A glutamine on a helix of the target, peroxiredoxin, stood out in the binding site: the starting minibinder made hydrogen bonds to both its side chain and its backbone. All structures and outcomes described here were computer predictions, and none was measured in a laboratory.

Target sequence: MKIKKIEKLLVIVNSGMDKPYNQYASYAIAFAAKKIHNIPDVMIFYGPQGTEMAKKGNLAKLTFSEDVKKLIAGQFEGLNPEDLPDNLEQMARFVSDSLGVKIGSCATFHVAGGFATSVEDTTNIEDFIMPVKIPDAVEGALSADKILYF

Starting binder, 92 residues: SEELQHYRNGIHARQFFAEMLLPYVDKLTPEGRKNFERLVAFADEIEAIGVENMTEAHKREYDELERVFFLWILAYAFGPGGMEEERAAASN

A model of the two together, with the target as the first chain:
Amino acid sequence: MKIKKIEKLLVIVNSGMDKPYNQYASYAIAFAAKKIHNIPDVMIFYGPQGTEMAKKGNLAKLTFSEDVKKLIAGQFEGLNPEDLPDNLEQMARFVSDSLGVKIGSCATFHVAGGFATSVEDTTNIEDFIMPVKIPDAVEGALSADKILYF
Amino acid sequence: SEELQHYRNGIHARQFFAEMLLPYVDKLTPEGRKNFERLVAFADEIEAIGVENMTEAHKREYDELERVFFLWILAYAFGPGGMEEERAAASN
């Protein structure tokens, strides 16, 4: 089977730390879409509550314990627990830096959430996550071939 | 409603993943295969009846399958050659 010709996949994450499985799933989808299925334009976008994931330190709190790594590795032949990242920050940096997955976050909600003083203020935002203004977020959504929501 | 949207979004994501995994099902362990088949069968059932018609038993099964989805999706992401480049780079 093949995925229909999808050139742009947008993964919208509106949930935050209250939905940890959503955070793991969003990165797994982006990884597989880019690395395994060669979709050329893959983006994770943090919406209202999801923007808390862009705050420095929060992705690192979502860890892969040794027991969890073993359970994950038991689902596929040849997958070693040692090959899995220690937390979602490591995974996010890998998909961004090595695979070219774009990670954006709504700058308006950085301000509304109290961890930015303006939409240009990135002092509390992870350096690999791009602040996105509302008009650009709307254009990104309108141009996507496939959108998944978390 | 927010509850219906939650289930609709989740079933959609699970089905999308099932399609992505199909070319790689020969790499699943027996445990992984049972989990994949359980996830697919449930998603197909809910698609057939519609999320608006989920019973309380369906909602409990959806919740129990969340952990299966978590394990399956991460194993899938890293299993089909996903970590081979990282291991090669680390040995240099």

That glutamine, target Q75, was held by binder T29, E31 and N35. Beside it, binder helix 3 lay along a largely hydrophobic surface that included target Y21, A28, F31 and I72. Binder helix 1 reached target L148 and F150, while helix 4 formed salt bridges with target K35 and D83. Each round altered the best design so far, called the reference.

## Round 1: N9F

The N9F change seemed to hurt predicted binding. In helix 1, binder N9 had only grazed target Y149. With phenylalanine there, the binder could not be placed reliably, so no new contacts were available to explain the loss. The starting design remained the reference.

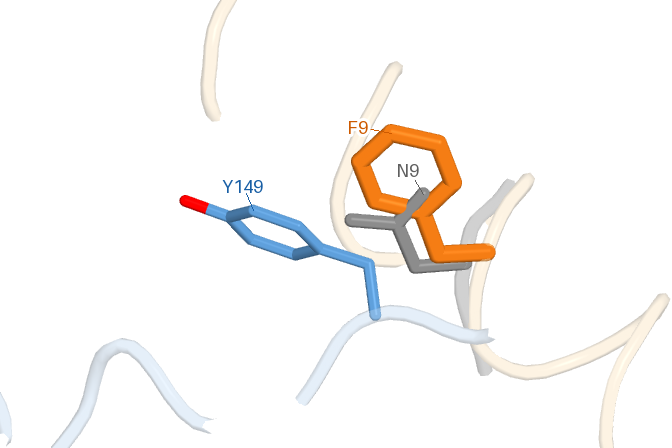
Binder N9F beside target Y149, with the old side chain in gray, the new one in orange and target residues in blue. The close-ups each come from a single predicted structure, whose polar contacts are dashed; only those that persist from model to model count as bonds in the text.

## Round 2: L74M

The modelled interface after L74M was plausibly more stable. In helix 3, binder L74 had rested against target Y24, A28, F64, I72 and M91. Methionine kept only F64, I72 and M91, but nearby binder F70 gained target F64 and I72. The flexible, unbranched side chain may have let its neighbor settle into the same hydrophobic patch. L74M was carried forward.

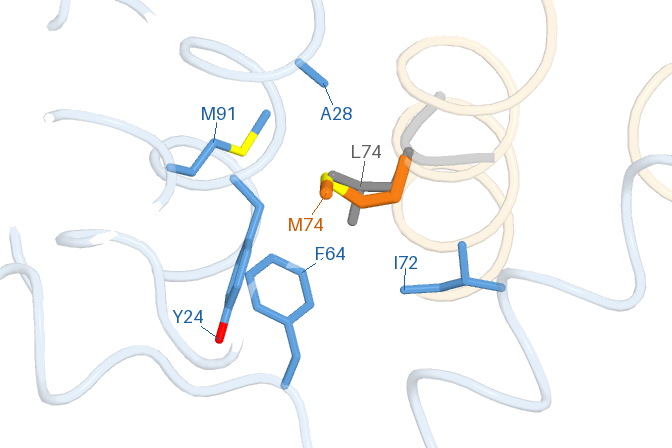
Binder L74M among target Y24, A28, F64, I72 and M91.

## Round 3: A75W

For A75W, the predicted binding verdict was strongly unfavorable. Binder A75, in helix 3, had sat against target I72, Q75 and F76. The variant gave no dependable binding arrangement, probably because an indole ring could not fit where a methyl group had been. Alanine stayed.

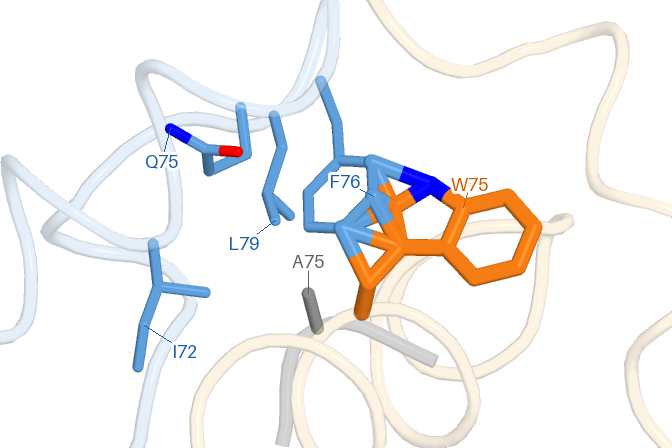
Binder A75W with target I72, Q75, F76 and L79.

## Round 4: A75H

The A75H change appeared to hurt badly in the prediction. Alanine's snug fit against target I72, Q75 and F76 again gave way to an uncertain placement. Histidine is smaller and more polar than tryptophan, so their shared result suggested that this spot had little room for a ring. The reference was unchanged.

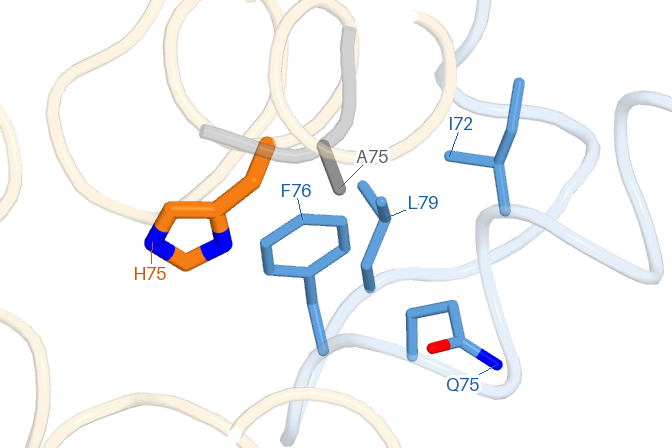
Binder A75H with target I72, Q75, F76 and L79.

## Round 5: A77G

After A77G, the computed interface was plausibly far less stable. Binder A77 in helix 3 had nestled against target A28 and F31, whereas glycine only skimmed these and target A32 and I36. Glycine lacks the methyl group and favors helices much less than alanine does, and either could have contributed. The change was dropped.

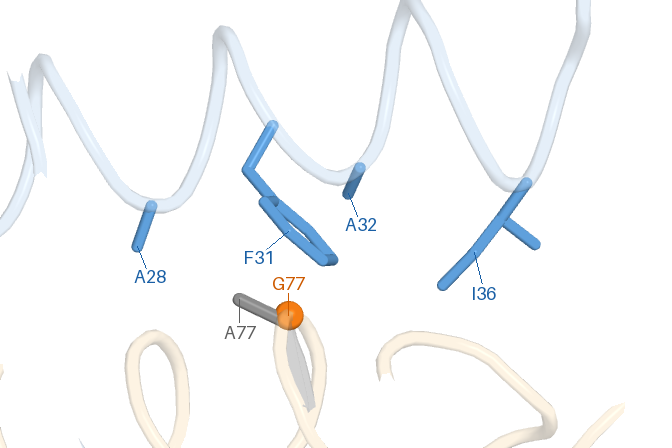
Binder A77G facing target A28, F31, A32 and I36.

## Round 6: L71A

The verdict on binder L71A was unfavorable for predicted binding. This helix 3 leucine had contacted the target's own L71 and Q75. Alanine touched target L71 and I72 but lost Q75, and binder R67 also came to lean on target L71. These contacts probably did not replace the nonpolar surface that leucine had buried. Leucine was retained.

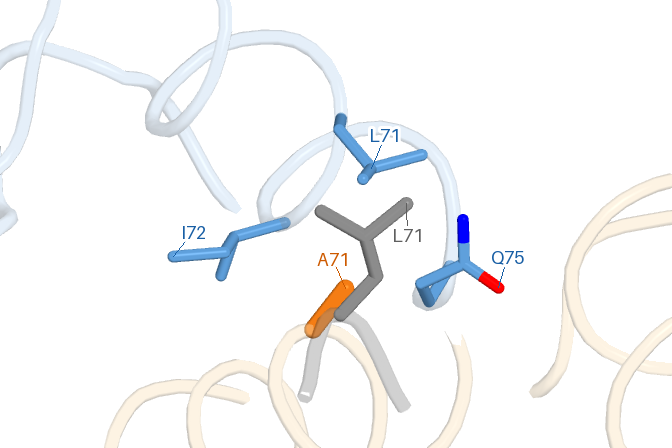
Binder L71A against target L71, I72 and Q75.

## Round 7: E86F

The E86F change seemed to help modelled binding. Binder E86, in helix 4, had no consistent partner on the target, while phenylalanine reached target P85 and F94. Binder E85 and A89 also gained contact with target F94, although binder F16 and M20 lost target I3. The ring apparently extended the interface over a nonpolar patch poorly suited to glutamate. E86F joined L74M in the reference.

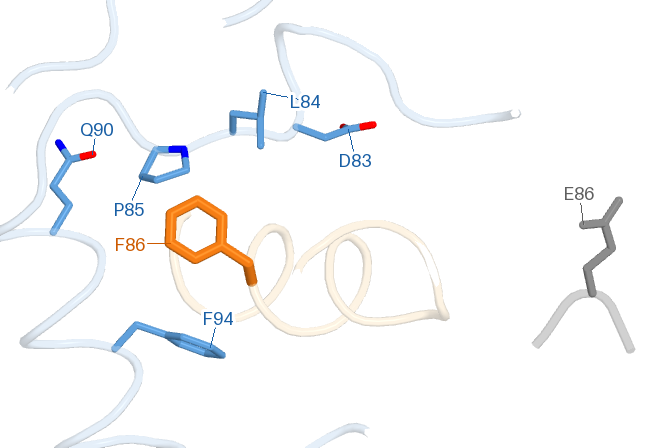
Binder E86F near target D83, L84, P85, Q90 and F94, with the old binder laid onto the new pose.

## Round 8: H12D

With H12D, the predicted interface was plausibly about as stable as before. Binder H12 in helix 1 had made no lasting target contact, and aspartate formed a salt bridge with target K146. Pairing charges costs some of their favorable interactions with water, which may explain why the bridge brought no clear benefit. The reference kept histidine.

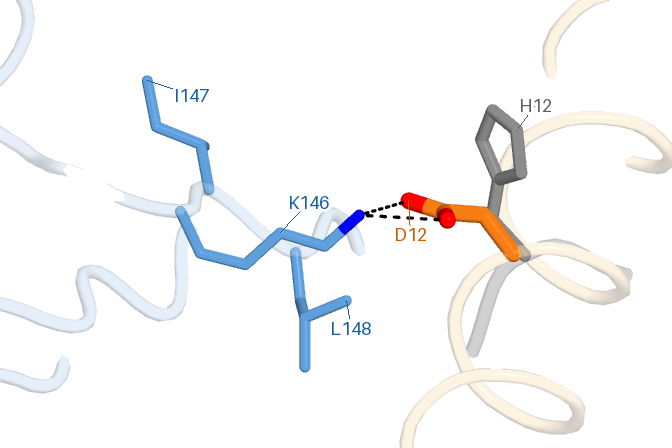
Binder H12D beside target K146, I147 and L148.

## Round 9: F70D

For F70D, the computed binding verdict was heavily unfavorable. From helix 3, binder F70 had spanned target Y21, Y24, F64 and V68. Aspartate reached only target Y21 and A25. Losing the ring and bringing a charge to this aromatic, hydrophobic pocket probably both carried a cost. Phenylalanine stayed.

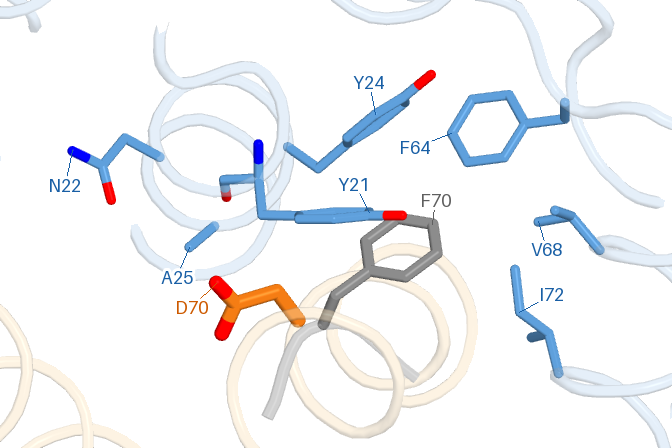
Binder F70D among target Y21, Y24, A25, F64 and V68.

## Round 10: G32Y

The G32Y change seemed to weaken predicted binding. Binder G32, in helix 2, had lightly brushed target G74 and Q75. Tyrosine lay against Q75 and hydrogen-bonded to it. However, binder K27 lost its contact with target F76 and its backbone hydrogen bond to target E77, and binder T29 lost its bond to the backbone of target G74. The ring may have gained its contact by displacing the adjoining binder loop. It was not kept.

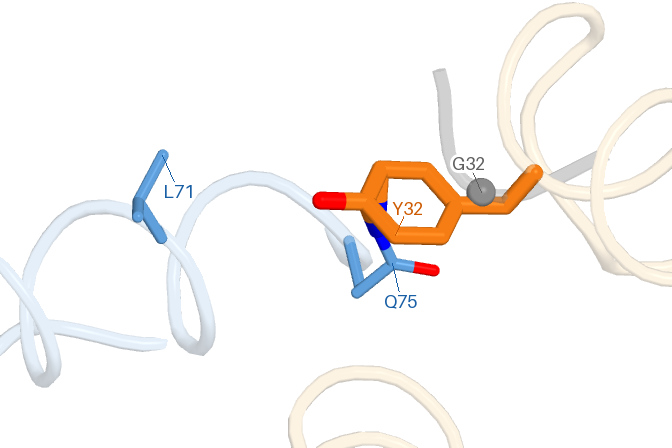
Binder G32Y near target L71 and Q75.

## Round 11: E31Q

The modelled interface after E31Q looked about as stable as the reference. Binder E31 in helix 2 had touched and hydrogen-bonded to target Q75, whereas glutamine made only glancing contact with target G74 and Q75. That particular bond was apparently worth little, or was offset by binder M20 regaining target I3. The reference stood.

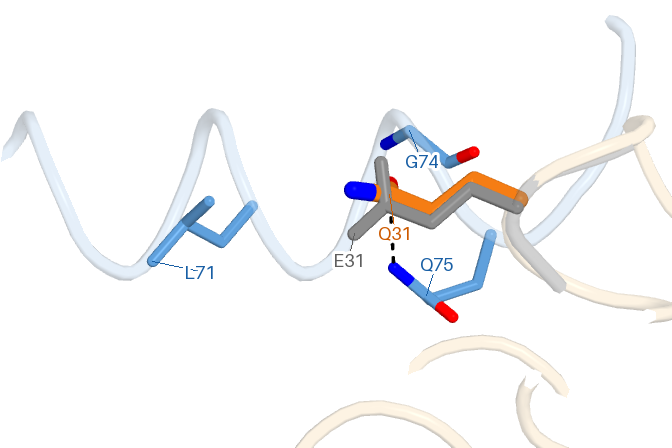
Binder E31Q near target L71, G74 and Q75.

## Round 12: F70M and A77I

For F70M and A77I together, the predicted binding verdict was strongly unfavorable. In helix 3, binder F70 had contacted target Y21, Y24, F64 and V68, and binder A77 had met target A28 and F31. The variant could not be positioned with confidence. Methionine may have underfilled its pocket, or isoleucine may have crowded its site, but their effects could not be separated. Neither was adopted.

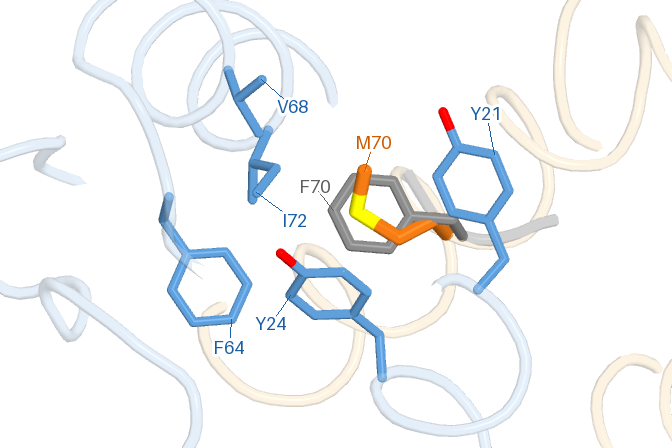
Binder F70M among target Y21, Y24, F64, V68 and I72.

## Round 13: R87Y

The R87Y change appeared to hurt computed binding. Binder R87 in helix 4 had formed a salt bridge with target D83. Tyrosine still touched D83 but could not pair with its charge, and binder E85 lost contact with target F94. A positive side chain seemed the better match for this acidic loop residue, and arginine stayed.

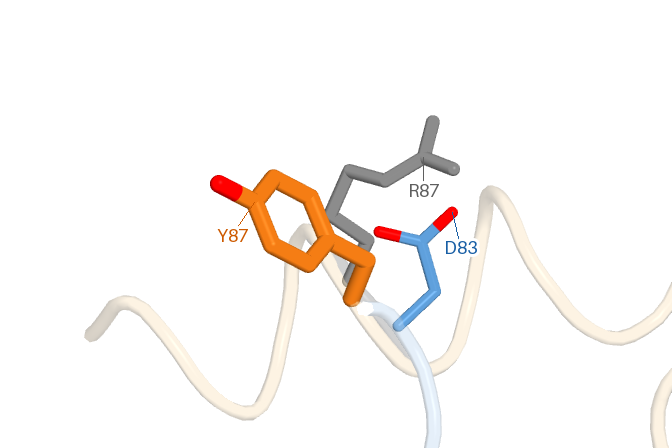
Binder R87Y beside target D83.

## Round 14: R67P and M83G

After R67P and M83G, the predicted interface was plausibly far more stable. In binder helix 3, P67 lay against target Y21, as arginine had. In helix 4, binder M83 had contacted target L79 and D83; glycine scarcely reached D83, while binder F78 gained target L79. These contacts did not explain so large a gain. Proline restricts the backbone and glycine frees it, so the helices may have seated differently, but neither change could be credited alone. Both entered the reference.

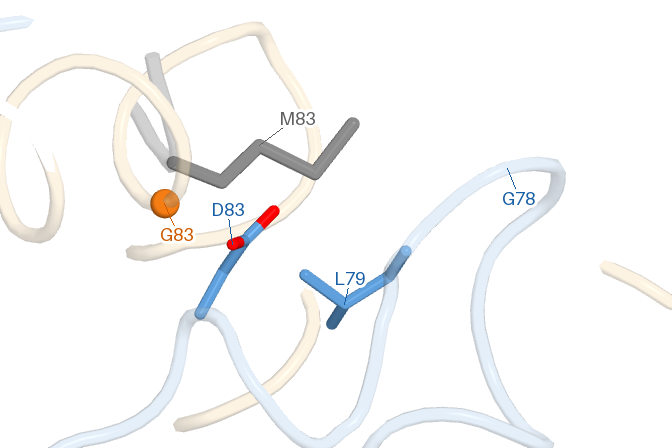
Binder M83G near target G78, L79 and D83.

## Round 15: H12D

Made on the updated reference, the H12D change seemed to do little to predicted binding. Histidine and aspartate at this helix 1 position both merely brushed target L148, and binder Y24 lost contact with target F76. The earlier salt bridge to target K146 did not recur, suggesting that it was not a dependable anchor. Histidine again stayed.

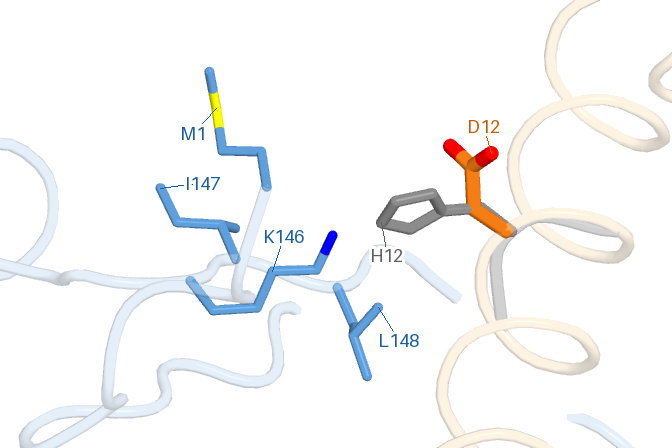
Binder H12D with target M1, K146, I147 and L148.

## Round 16: W72L

For W72L, the modelled binding verdict was favorable. Both tryptophan and leucine at this helix 3 position made only marginal contact with target Q75. The differences lay elsewhere: binder M20 gained target I29, and binder F69 replaced binder I73 against target A25. The smaller side chain may have acted indirectly, by letting helices 1 and 3 repack. W72L was kept.

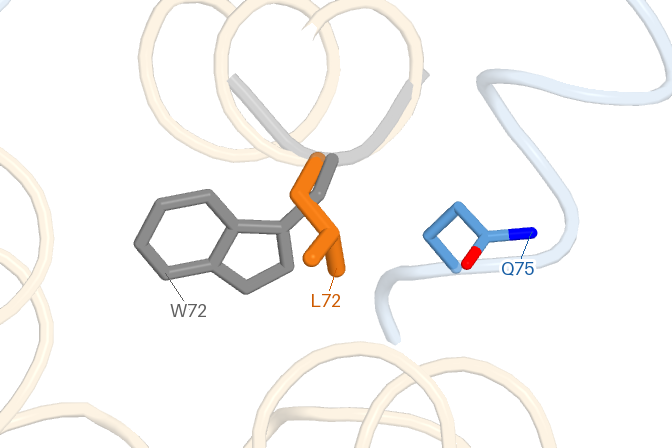
Binder W72L beside target Q75.

## What the predictions favored

The best design overall came from round 16 and carried R67P, W72L, L74M, M83G and E86F. Its interface was modelled with confidence, and its predicted binding was far better than that of the start.

Final binder: SEELQHYRNGIHARQFFAEMLLPYVDKLTPEGRKNFERLVAFADEIEAIGVENMTEAHKREYDELEPVFFLLIMAYAFGPGGGEEFRAAASN

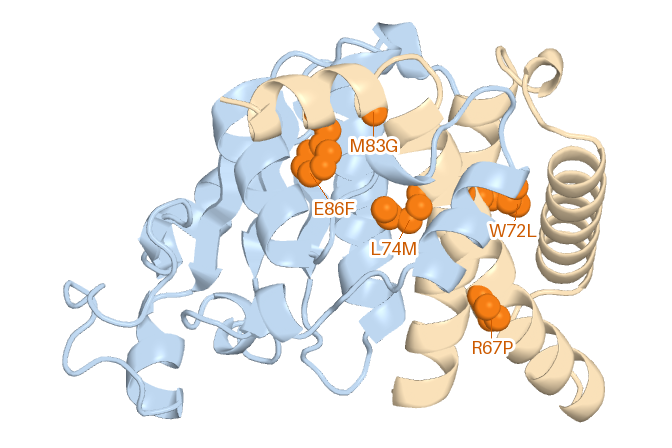
The whole final complex, with the target in pale blue, the binder in pale orange and the side chains that differ from the start as orange spheres.

The predictions favored a hydrophobic face on binder helix 3, with each side chain sized to its site. That meant aromatic F70 against target Y21, Y24, F64 and V68, leucine at binder position 71, and flexible M74 against target F64, I72 and M91. Alanine suited binder positions 75 and 77. In helix 4, the preference was for an aromatic residue at 86, facing target P85 and F94, and a positive one at 87, facing target D83. Binder L72 and the pair P67 and G83 were also favored, perhaps through their effects on the binder's shape.

Other contacts were present in both the starting and final designs but were never varied directly. Binder F16 and M20 covered the area around target I3, binder F78 met target F31 and L79, and binder K27 and T29 hydrogen-bonded to the target backbone around Q75.

On the binder, the predictions argued against rings at 9, 32 and 75, glycine at 77, a negative charge at 70, trimming 71 to alanine, tyrosine at 87, and F70M combined with A77I. They were largely indifferent to the polar swaps at 12 and 31. Overall, they favored closely fitted nonpolar packing that left the backbone hydrogen bonds around target Q75 and the salt bridge to target D83 intact.